Mutating a nanobody against a bacterial methyltransferase type 11

Target, methyltransferase type 11: MTQNNWRYFFDEYAEKYDNEIFTKNTKAEIDFIEQELNIPAGSFILDVGCGTGRHSIELAKRGYSVTGIDISERMLSIARKKCEKESVSVDFIQANAVDFKVNKLYDACICLCEGAFGLLSEGEDPFDRDIMILKNINKTLKTGSKFIFTALNGLRMIRLFNDEDVSKGKFDQLAIVESSPMSDYLENAPDNIFLREKGFIASELVYMLKIAGFLVENIWGGTAGSWNRKPLRMDEIELMLVSKKERKC

Starting nanobody, numbered sequentially rather than by an antibody scheme: QVQLQESGGGLVQPGGSLRLSCAASGSISRIDFMGWYRQAPGKQREQVATIFVGGDTNYADSVKGRFTISRDNAKNTVYLQMNSLKPEDTAVYYCNAGRYRRFAPSPNSWGQGTQVTVSS

Structure prediction before any mutation:
């Protein structure tokens, strides 16, 4: 079996994850999410790509019933320890977003800080892979329920990279995919293993969501949790997409 | 590699203002953010303000409402307008720039620092 490079990365990086700048504003981020979801306390929320659980745990502290899904066992181990320390309960499931199963319908789903979308293993097609994730999420939601996620803004990638980068294999201009050696991120990683990240054009996401039975309500900027409810600007590094389940897929 | 040149530090009285500048040169096409950190004697370096290439900004709580970060894209220069300065703002201020990467320490460039001193 070919190892999932992102699973390997997150397993190795898990102990350092909560030191990142983008992890430092969780309460404000959940204030924003609560406002957008506008659902009663006790509602069921699915957190896809929950990582070390910072959003899931804060939502649980606020009285929501949370299920967190992540591919990394090491990330979830940290998340469970946090829950024990905070005296809160979250149902954590180790699974790949492309084929996970849950046994209930949810009132909302979040997938924040690029928790699942665009994190490509070797040979994966970003559209086939991520449409499968969207369909799996659709199946977990009650009709009319909101789905909020973030992704990398492909417009920024197009403006960042040039033909020299393409010739060196750093950027795939046809798919809008960055490839970085894992050794850029992990001190002792092999030099021949790469992390691939898809940057999305907003129209790609609108089309993918339509295929998967979602209606797009808003597309906003907001790099590193600076979620702003403003139109996406071309150089924003991250985008936020607010949608709702319109139909079964 | 990105090179960063800071300017604008100095001595001011409490309540005064200063404007710091940081000009970037070199491999600037890869810059996703520029910003300011500061380090007071005996303290750890702390984030002050960050501006992302898309225009988003982030401020430390201790400076919100008093400091404003801005960018002149034509000059590849960021500014920190510091108003209502207090003695606790006394520190060496460092310019910082790099790629924003969510999952790992990104290669960052740092300036040499510029001293800001707020005293009577």
């Amino acid at each position: 079996m070919t190892q999932n490079n992102w699973r390997y990365f997150f397993d190795e990086y898990a102990e350092k994850y909560d030191n990142e700048i983008f992890t430092k504003n969780t309460k404000a981020e959940i204030d924003f999410i609560e406002q957008e979801l506008n659902i009663p306390a006790g509602s069921f929320i699915l957190d896809v790509g929950c990582g070390t659980g910072r959003h899931s745990i804060e939502l649980a502290k606020r009285g929501y019933s949370v299920t967190g899904i992540d591919i990394s066992e090491r990330m979830l181990s940290i998340a469970r320890k946090k829950c024990e320390k905070e005296s809160v309960s979250v149902d954590f499931i180790q699974a790949n977003a492309v084929d996970f199963k849950v046994n209930k319908l949810y009132d909302a789903c979040i997938c924040l800080c690029e928790g699942a979308f665009g994190l490509l293993s070797e040979g994966e097609d970003p559209f086939d892979r991520d449409i499968m994730i969207l369909k799996n999420i659709n199946k977990t939601l009650k009709t009319g329920s909101k789905f909020i996620f973030t992704a990398l803004n492909g417009l920024r990638m197009i403006r960042l990279f040039n033909d020299e980068d393409v010739s060196k294999g750093k950027f795939d201009q046809l798919a809008i995919v960055e490839s970085s050696p894992m050794s850029d991120y992990l001190e002792n990683a092999p030099d021949n293993i790469f992390l691939r990240e898809k940057g999305f054009i907003a129209s790609e996401l609108v089309y993918m969501l339509k295929i998967a039975g979602f209606l797009v309500e808003n597309i906003w900027g907001g790099t590193a949790g600076s979620w702003n409810r403003k139109p996406l600007r071309m150089d924003e590094i991250e985008l936020m997409l607010v949608s709702k389940k319109e139909r079964k897929c | 590699q990105v090179q960063l040149q800071e300017s604008g530090g100095g001595l001011v009285q409490p309540g005064g203002s200063l404007r710091l500048s940081c000009a970037a040169s070199g491999s600037i096409s890869r810059i996703d953010f520029m910003g300011w950190y500061r380090q007071a004697p005996g303290k750890q370096r702390e984030q002050v303000a960050t501006i992302f290439v898309g225009g988003d900004t982030n401020y430390a709580d201790s400076v919100k409402g008093r400091f404003t970060i801005s960018r002149d894209n034509a000059k590849n220069t960021v500014y920190l307008q510091m108003n209502s300065l207090k003695p606790e703002d006394t520190a060496v201020y460092y310019c910082n720039a790099g790629r924003y990467r969510r999952f790992a320490p990104s290669p960052n460039s740092w300036g040499q620092g510029t001293q800001v001193t707020v005293s009577s």

All structures and outcomes described here were predicted by computation, not measured.

1. D32L+D56N was expected to be a much weaker binder than the starting nanobody, which remained the parent. Binder D32 in CDR1 had formed a salt bridge with target R156, and D56 in CDR2 had hydrogen-bonded to target T223. Leucine cannot pair with arginine, a plausible cost, but the variant could not be placed reliably on the target, and neither mutation could be blamed alone.

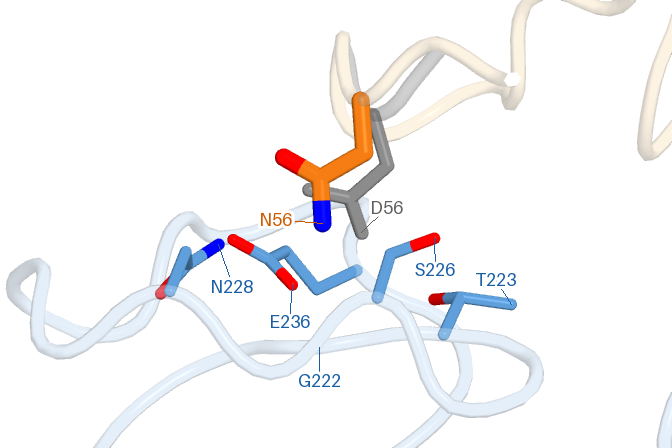
D56N near target T223, S226 and E236, with the variant laid onto the earlier pose (old side chain gray, new orange, target residues blue). Dashes in these pictures mark polar contacts in a single prediction; the discussion ignores those that don't recur across predictions.

2. F52Y+R99L+F103T+A104Y also gave a much weaker expected binder, with no dependable pose. In the parent, CDR3 residue F103 lay among target W6, F9, F10, Y17 and F22, while R99 paired with target E178. Threonine offers little surface to such an aromatic cluster, and leucine cannot make the salt bridge. Added bulk at binder positions 52 and 104 may also have mattered.

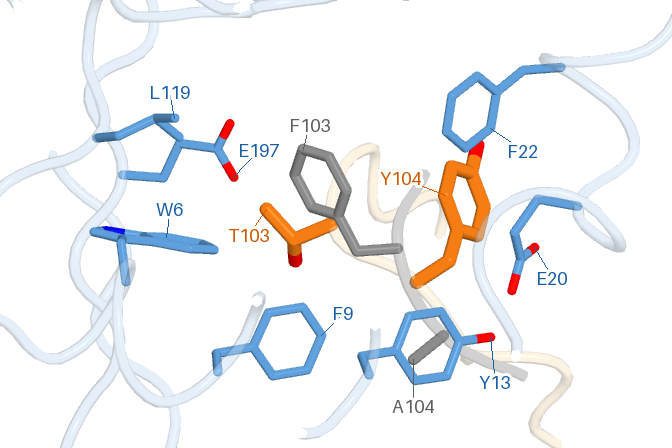
F103T and A104Y with target W6, F9, Y13 and F22.

3. With S29W+F52S+R102K+F103V, the nanobody was again expected to bind much more weakly, and its position was uncertain. Binder F52 had rested against target T223 and A224, and R102 had paired with target E114 and E197. Shrinking both F52 and F103 probably removed useful nonpolar surface, although their effects could not be separated from the others.

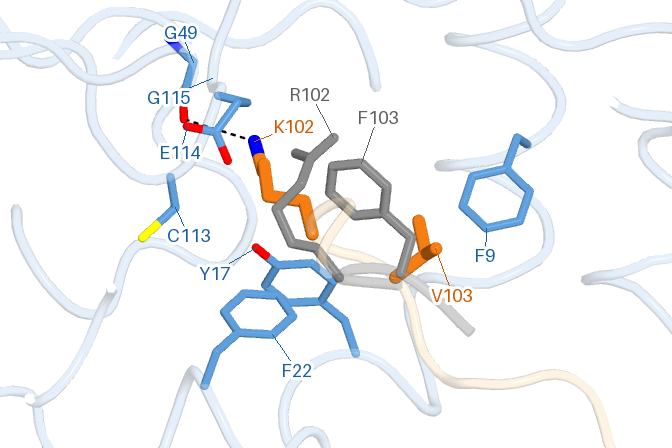
R102K and F103V with target Y17, F22, C113 and E114.

4. S29G+F52L+D56G+R102K was expected to be a weaker binder than the parent. Binder K102 kept the salt bridge to target E114 but not the one to E197. In CDR2, L52 only grazed target A224, and G56 lacked the aspartate's hydrogen bonds to T223. Binder I31 also lost its backbone hydrogen bond to target R156. The cost may have been spread over these losses.

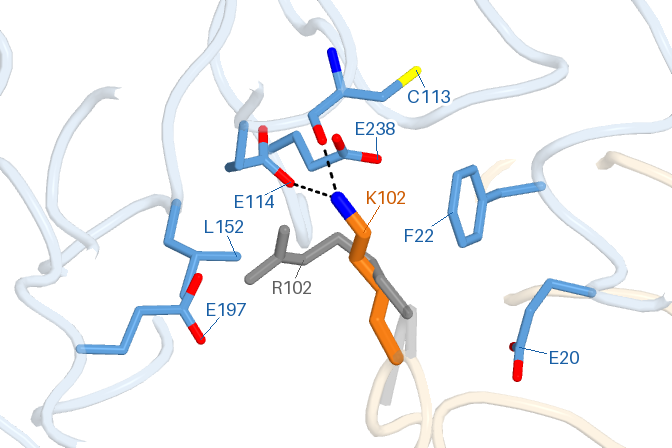
R102K with target F22, C113, E114 and E197.

5. I31T+F103W made an expected binder of about the same strength, so the parent stayed. Binder residue 31 bonded to target R156 through its backbone, which threonine did too. W103 kept target W6, F9 and F10, traded Y17 and F22 for Y185 and L195, and hydrogen-bonded to E197 instead of Y13. The cluster apparently accepted a larger ring, with gains offsetting losses.

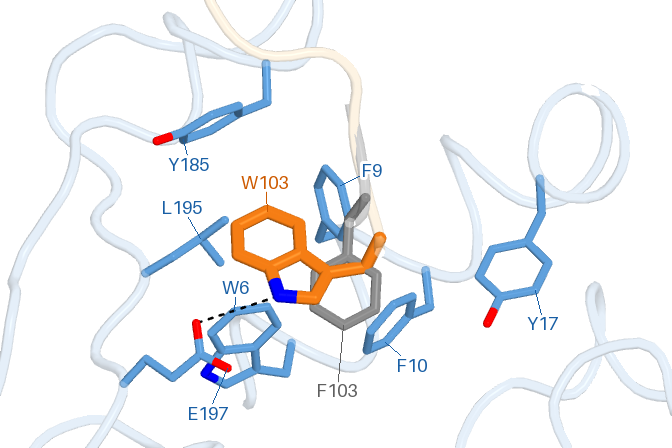
F103W with target W6, F9, F10, Y185 and E197.

6. Y100W+P105L left the expected binding essentially unchanged and was not kept. In CDR3, W100 retained target I237 and reached E238 but left T223 and A224, while L105 gave up the proline's contact with target Y13. Binder Q47 and N58 picked up target I21, perhaps compensating for R102 losing target F22 and its salt bridge to E114.

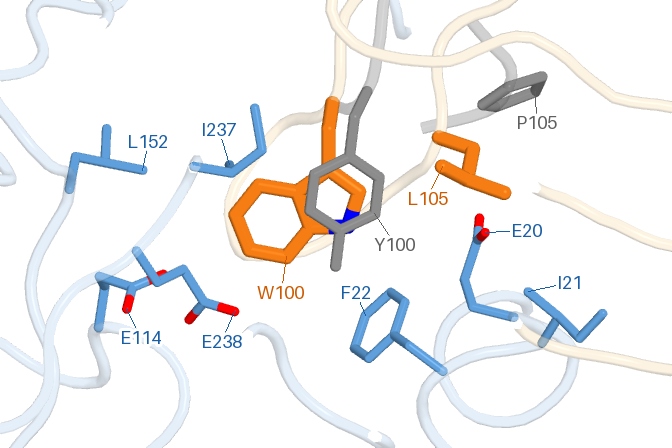
Y100W and P105L with target E20, I21, I237 and E238.

7. A much weaker binder was expected from S29T+R99S+Y100F+A104L, and no trustworthy pose emerged. As in variant 2, binder R99 could no longer pair with target E178, and A104, which had touched target Y185, became bulkier. Either change might explain both results, but neither was tried alone.

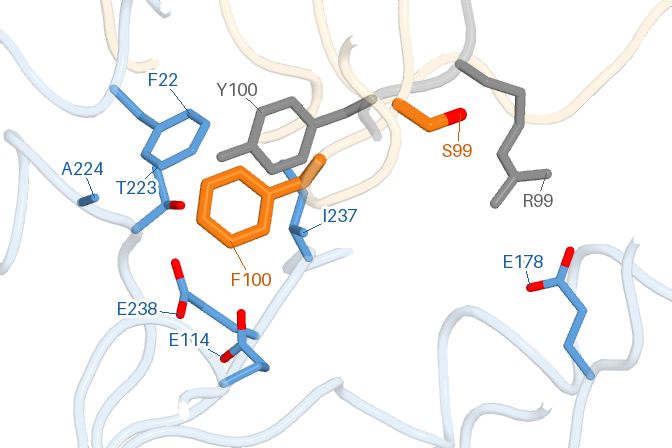
Y100F and R99S with target E178, T223, A224 and I237.

8. G54V+R102G was expected to be a stronger binder and became the parent. In CDR2, glycine had hardly touched the target, whereas V54 packed against target R233 and D235 and made a backbone hydrogen bond to R233. G102 surrendered the arginine's salt bridges to target E114 and E197, so these were dispensable in this combination. Valine's packing may have outweighed that loss, or glycine may have let CDR3 settle more comfortably.

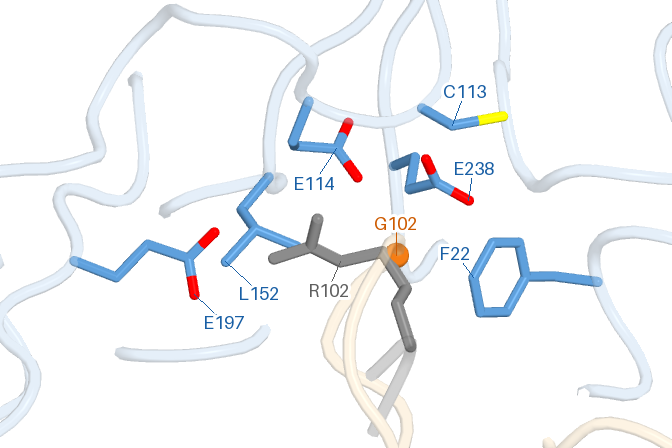
R102G with target F22, C113, E114 and E197.

9. P107K was expected to bind about as well as the new parent and was set aside. The CDR3 proline had packed against target D184, and lysine only brushed D184 and Y185. No salt bridge formed, a reminder that putting a positive residue near an acid does not guarantee pairing.

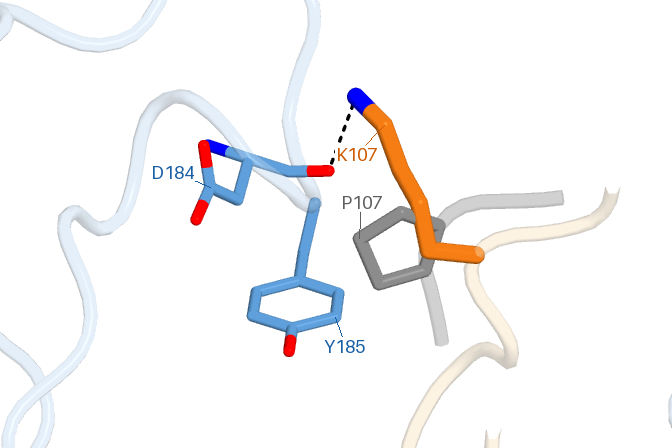
P107K with target D184 and Y185.

10. T50V+V54W+Y100R+G102I produced a much weaker expected binder. W54 spread across target T223, R233 and D235 to I237 but lost the backbone hydrogen bond to R233. R100 gained a salt bridge to target E178 while giving up F22 and E238, and I102 touched target Y13, away from the glycine's neighbors. The bulkier residues may have displaced the loops, with the new contacts failing to compensate.

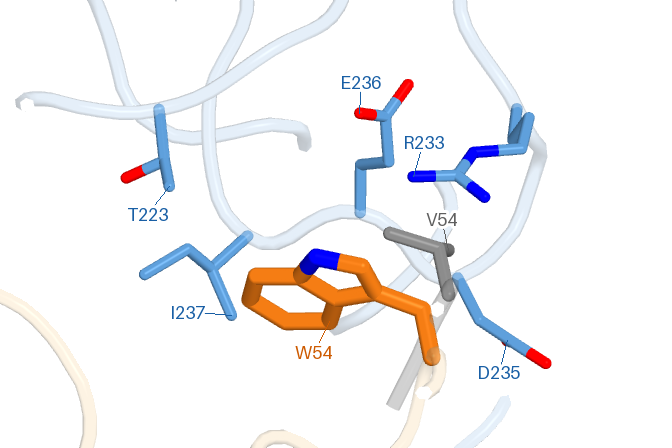
V54W with target T223, R233, D235, E236 and I237.

11. S29R+I31S+D56N+P107Y was expected to be a stronger binder, and all four mutations were carried forward. Binder R29 added a backbone hydrogen bond to target R156, despite sitting near positive R159, and S31 preserved its own. Y107 hydrogen-bonded to target E20. In the parent, D56 had paired with target R233 but lay close to negative E236. Neutral N56 gave up the pairing, escaped the likely repulsion and bonded to the backbone of target A224. No single mutation could be credited, but D56N's presence here cast more suspicion on D32L in variant 1.

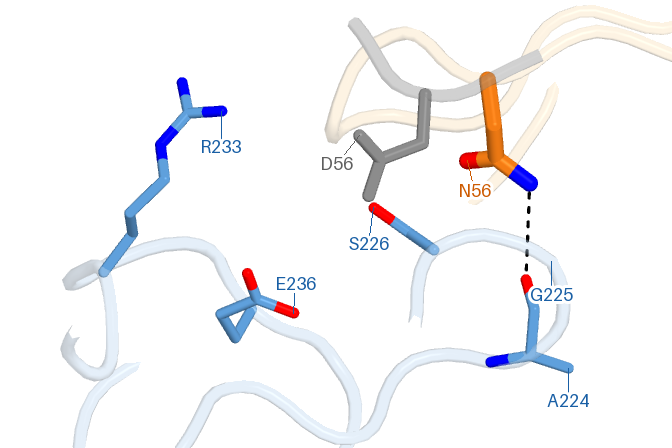
D56N with target A224, G225, S226, R233 and E236.

12. For R101G+S106D, the expectation was a much weaker binder. In the parent's CDR3, R101 had formed salt bridges with target E178 and E197, hydrogen-bonded to S180 and Y185, and packed on L152. Binder S106 had bonded to the backbone of target D184. Neither replacement held a steady contact. Glycine removed a side chain well suited to this acidic patch, and aspartate may have been repelled by D184.

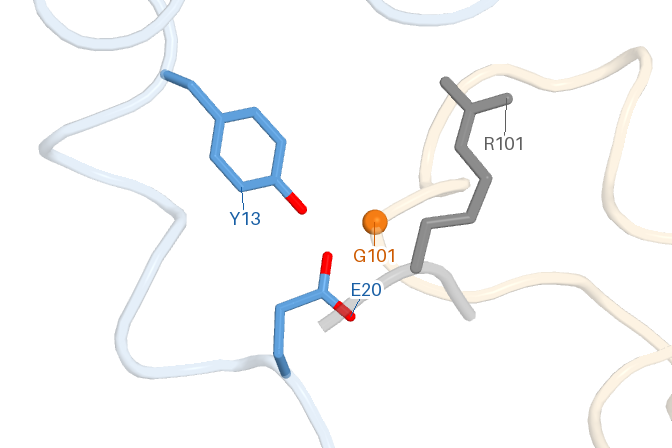
R101G with target Y13 and E20, with the old binder laid onto the new pose.

13. D32S+F103Y was likewise expected to be a far weaker binder. S32 still touched target I237 but lost the salt bridge to R156, and nearby binder R29 and R30 lost hydrogen bonds to target R156 and L160. Y103 kept target F10 but shifted from W6, F9 and Y185 toward E114 and L119. A loosened CDR1 would fit variant 1, although the tyrosine's hydroxyl may also have suited the aromatic cluster poorly.

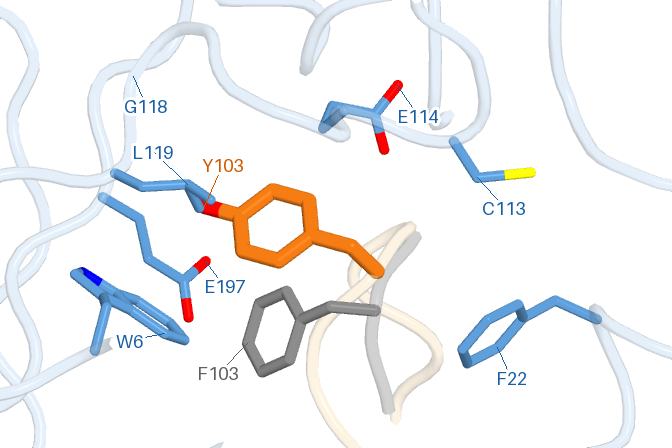
F103Y with target W6, F22, E114 and L119.

14. Y100L, on its own, yielded a stronger expected binder and became the parent. Leucine kept the tyrosine's packing on target F22 and I237 and dropped A224. Binder G102 gained backbone hydrogen bonds to target E114 and E197, and V53 reached target D235, though R101 and F103 lost some contacts. The smaller nonpolar side chain probably let CDR3 seat its backbone against the glutamates.

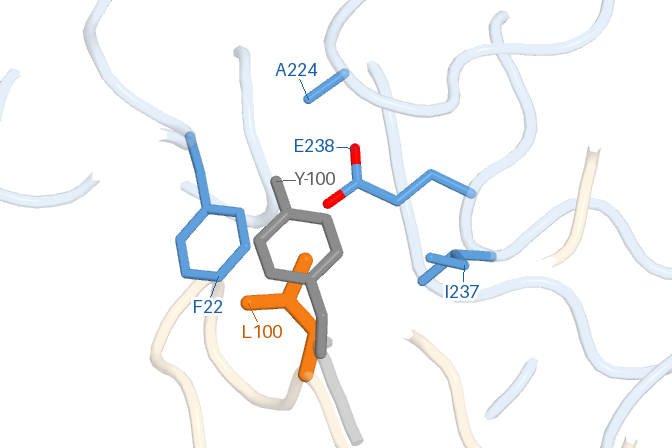
Y100L with target F22, A224, I237 and E238.

15. V54Q+N56H+R101E+A104M was expected to be a much weaker binder than that parent. E101 replaced a salt bridge to target E178 with a like-charge encounter, the most obvious chemical cost. Q54 lost the packing and backbone bond to target R233, and H56 lost the bond to A224. M104 added contact with target F22, while binder L100 lost it.

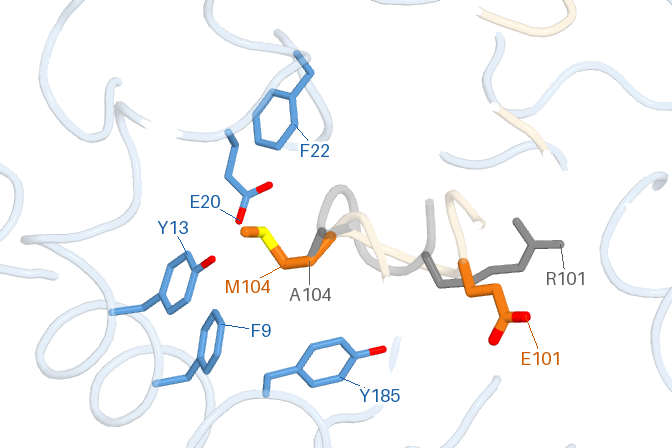
R101E and A104M with target F9, Y13, F22 and Y185, with the old binder laid onto the new pose.

16. P105R alone was enough to make a much weaker expected binder. The proline had packed against target Y13, E20 and F22. Arginine formed a salt bridge with E20 but lost that packing, and binder L100 came away from target F22 and I237. Proline may have been shaping CDR3, although its replacement by leucine, alongside Y100W, was tolerated in the earlier setting of variant 6.

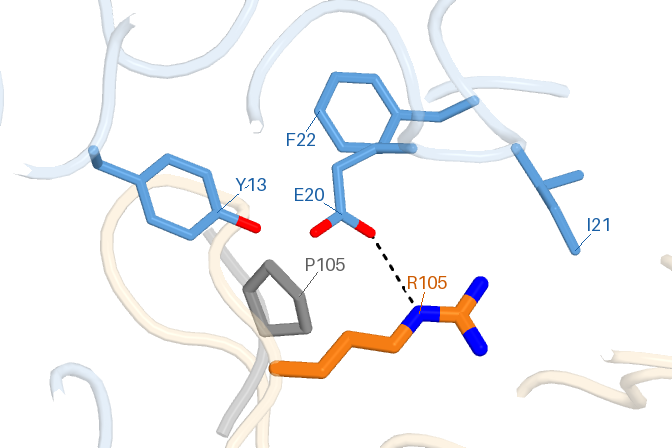
P105R with target Y13, E20, I21 and F22.

The best design was variant 14, carrying S29R+I31S+G54V+D56N+Y100L+R102G+P107Y. It had a confidently predicted interface and was expected to be a much stronger binder than the starting nanobody.

Final sequence: QVQLQESGGGLVQPGGSLRLSCAASGSIRRSDFMGWYRQAPGKQREQVATIFVVGNTNYADSVKGRFTISRDNAKNTVYLQMNSLKPEDTAVYYCNAGRLRGFAPSYNSWGQGTQVTVSS

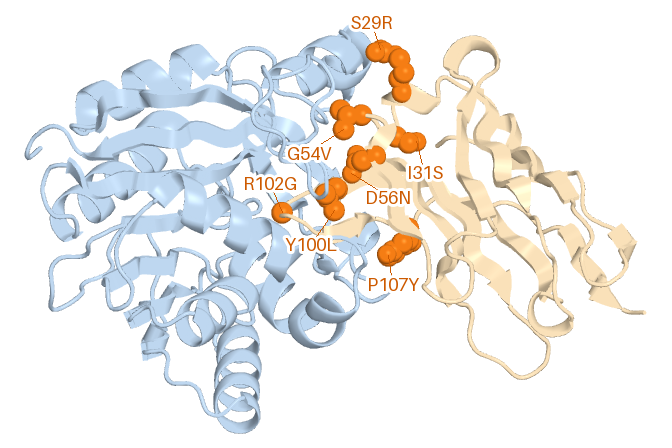
The final complex, with the target pale blue, the binder pale orange and side chains that differ from the start as orange spheres.

The predictions favored a CDR3 matched to both the nonpolar and the acidic parts of this target. Leucine at binder position 100 covered target F22 and I237, and proline at 105 rested on Y13 and F22. Position 103 suited phenylalanine, finally against target Y17 and F22, or tryptophan in an earlier setting. Binder arginines 99 and 101 paired with target E178, glycine 102 offered its backbone to E114 and E197, and Y107 bonded to E20.

In CDR1, the favored arrangement placed aspartate 32 and the backbones of 29 and 31 against target R156. In CDR2, it put F52 on target I21 and F22, compact valine 54 against R233, and neutral asparagine 56 beside A224.

The predictions argued against arginine at binder position 105. Less directly, because the mutations came in groups, they disfavored removing the charges at 32, 99 or 101, shrinking 52 or 103, and adding bulk at 54 or 104. A new salt bridge was not worth having when it displaced existing packing.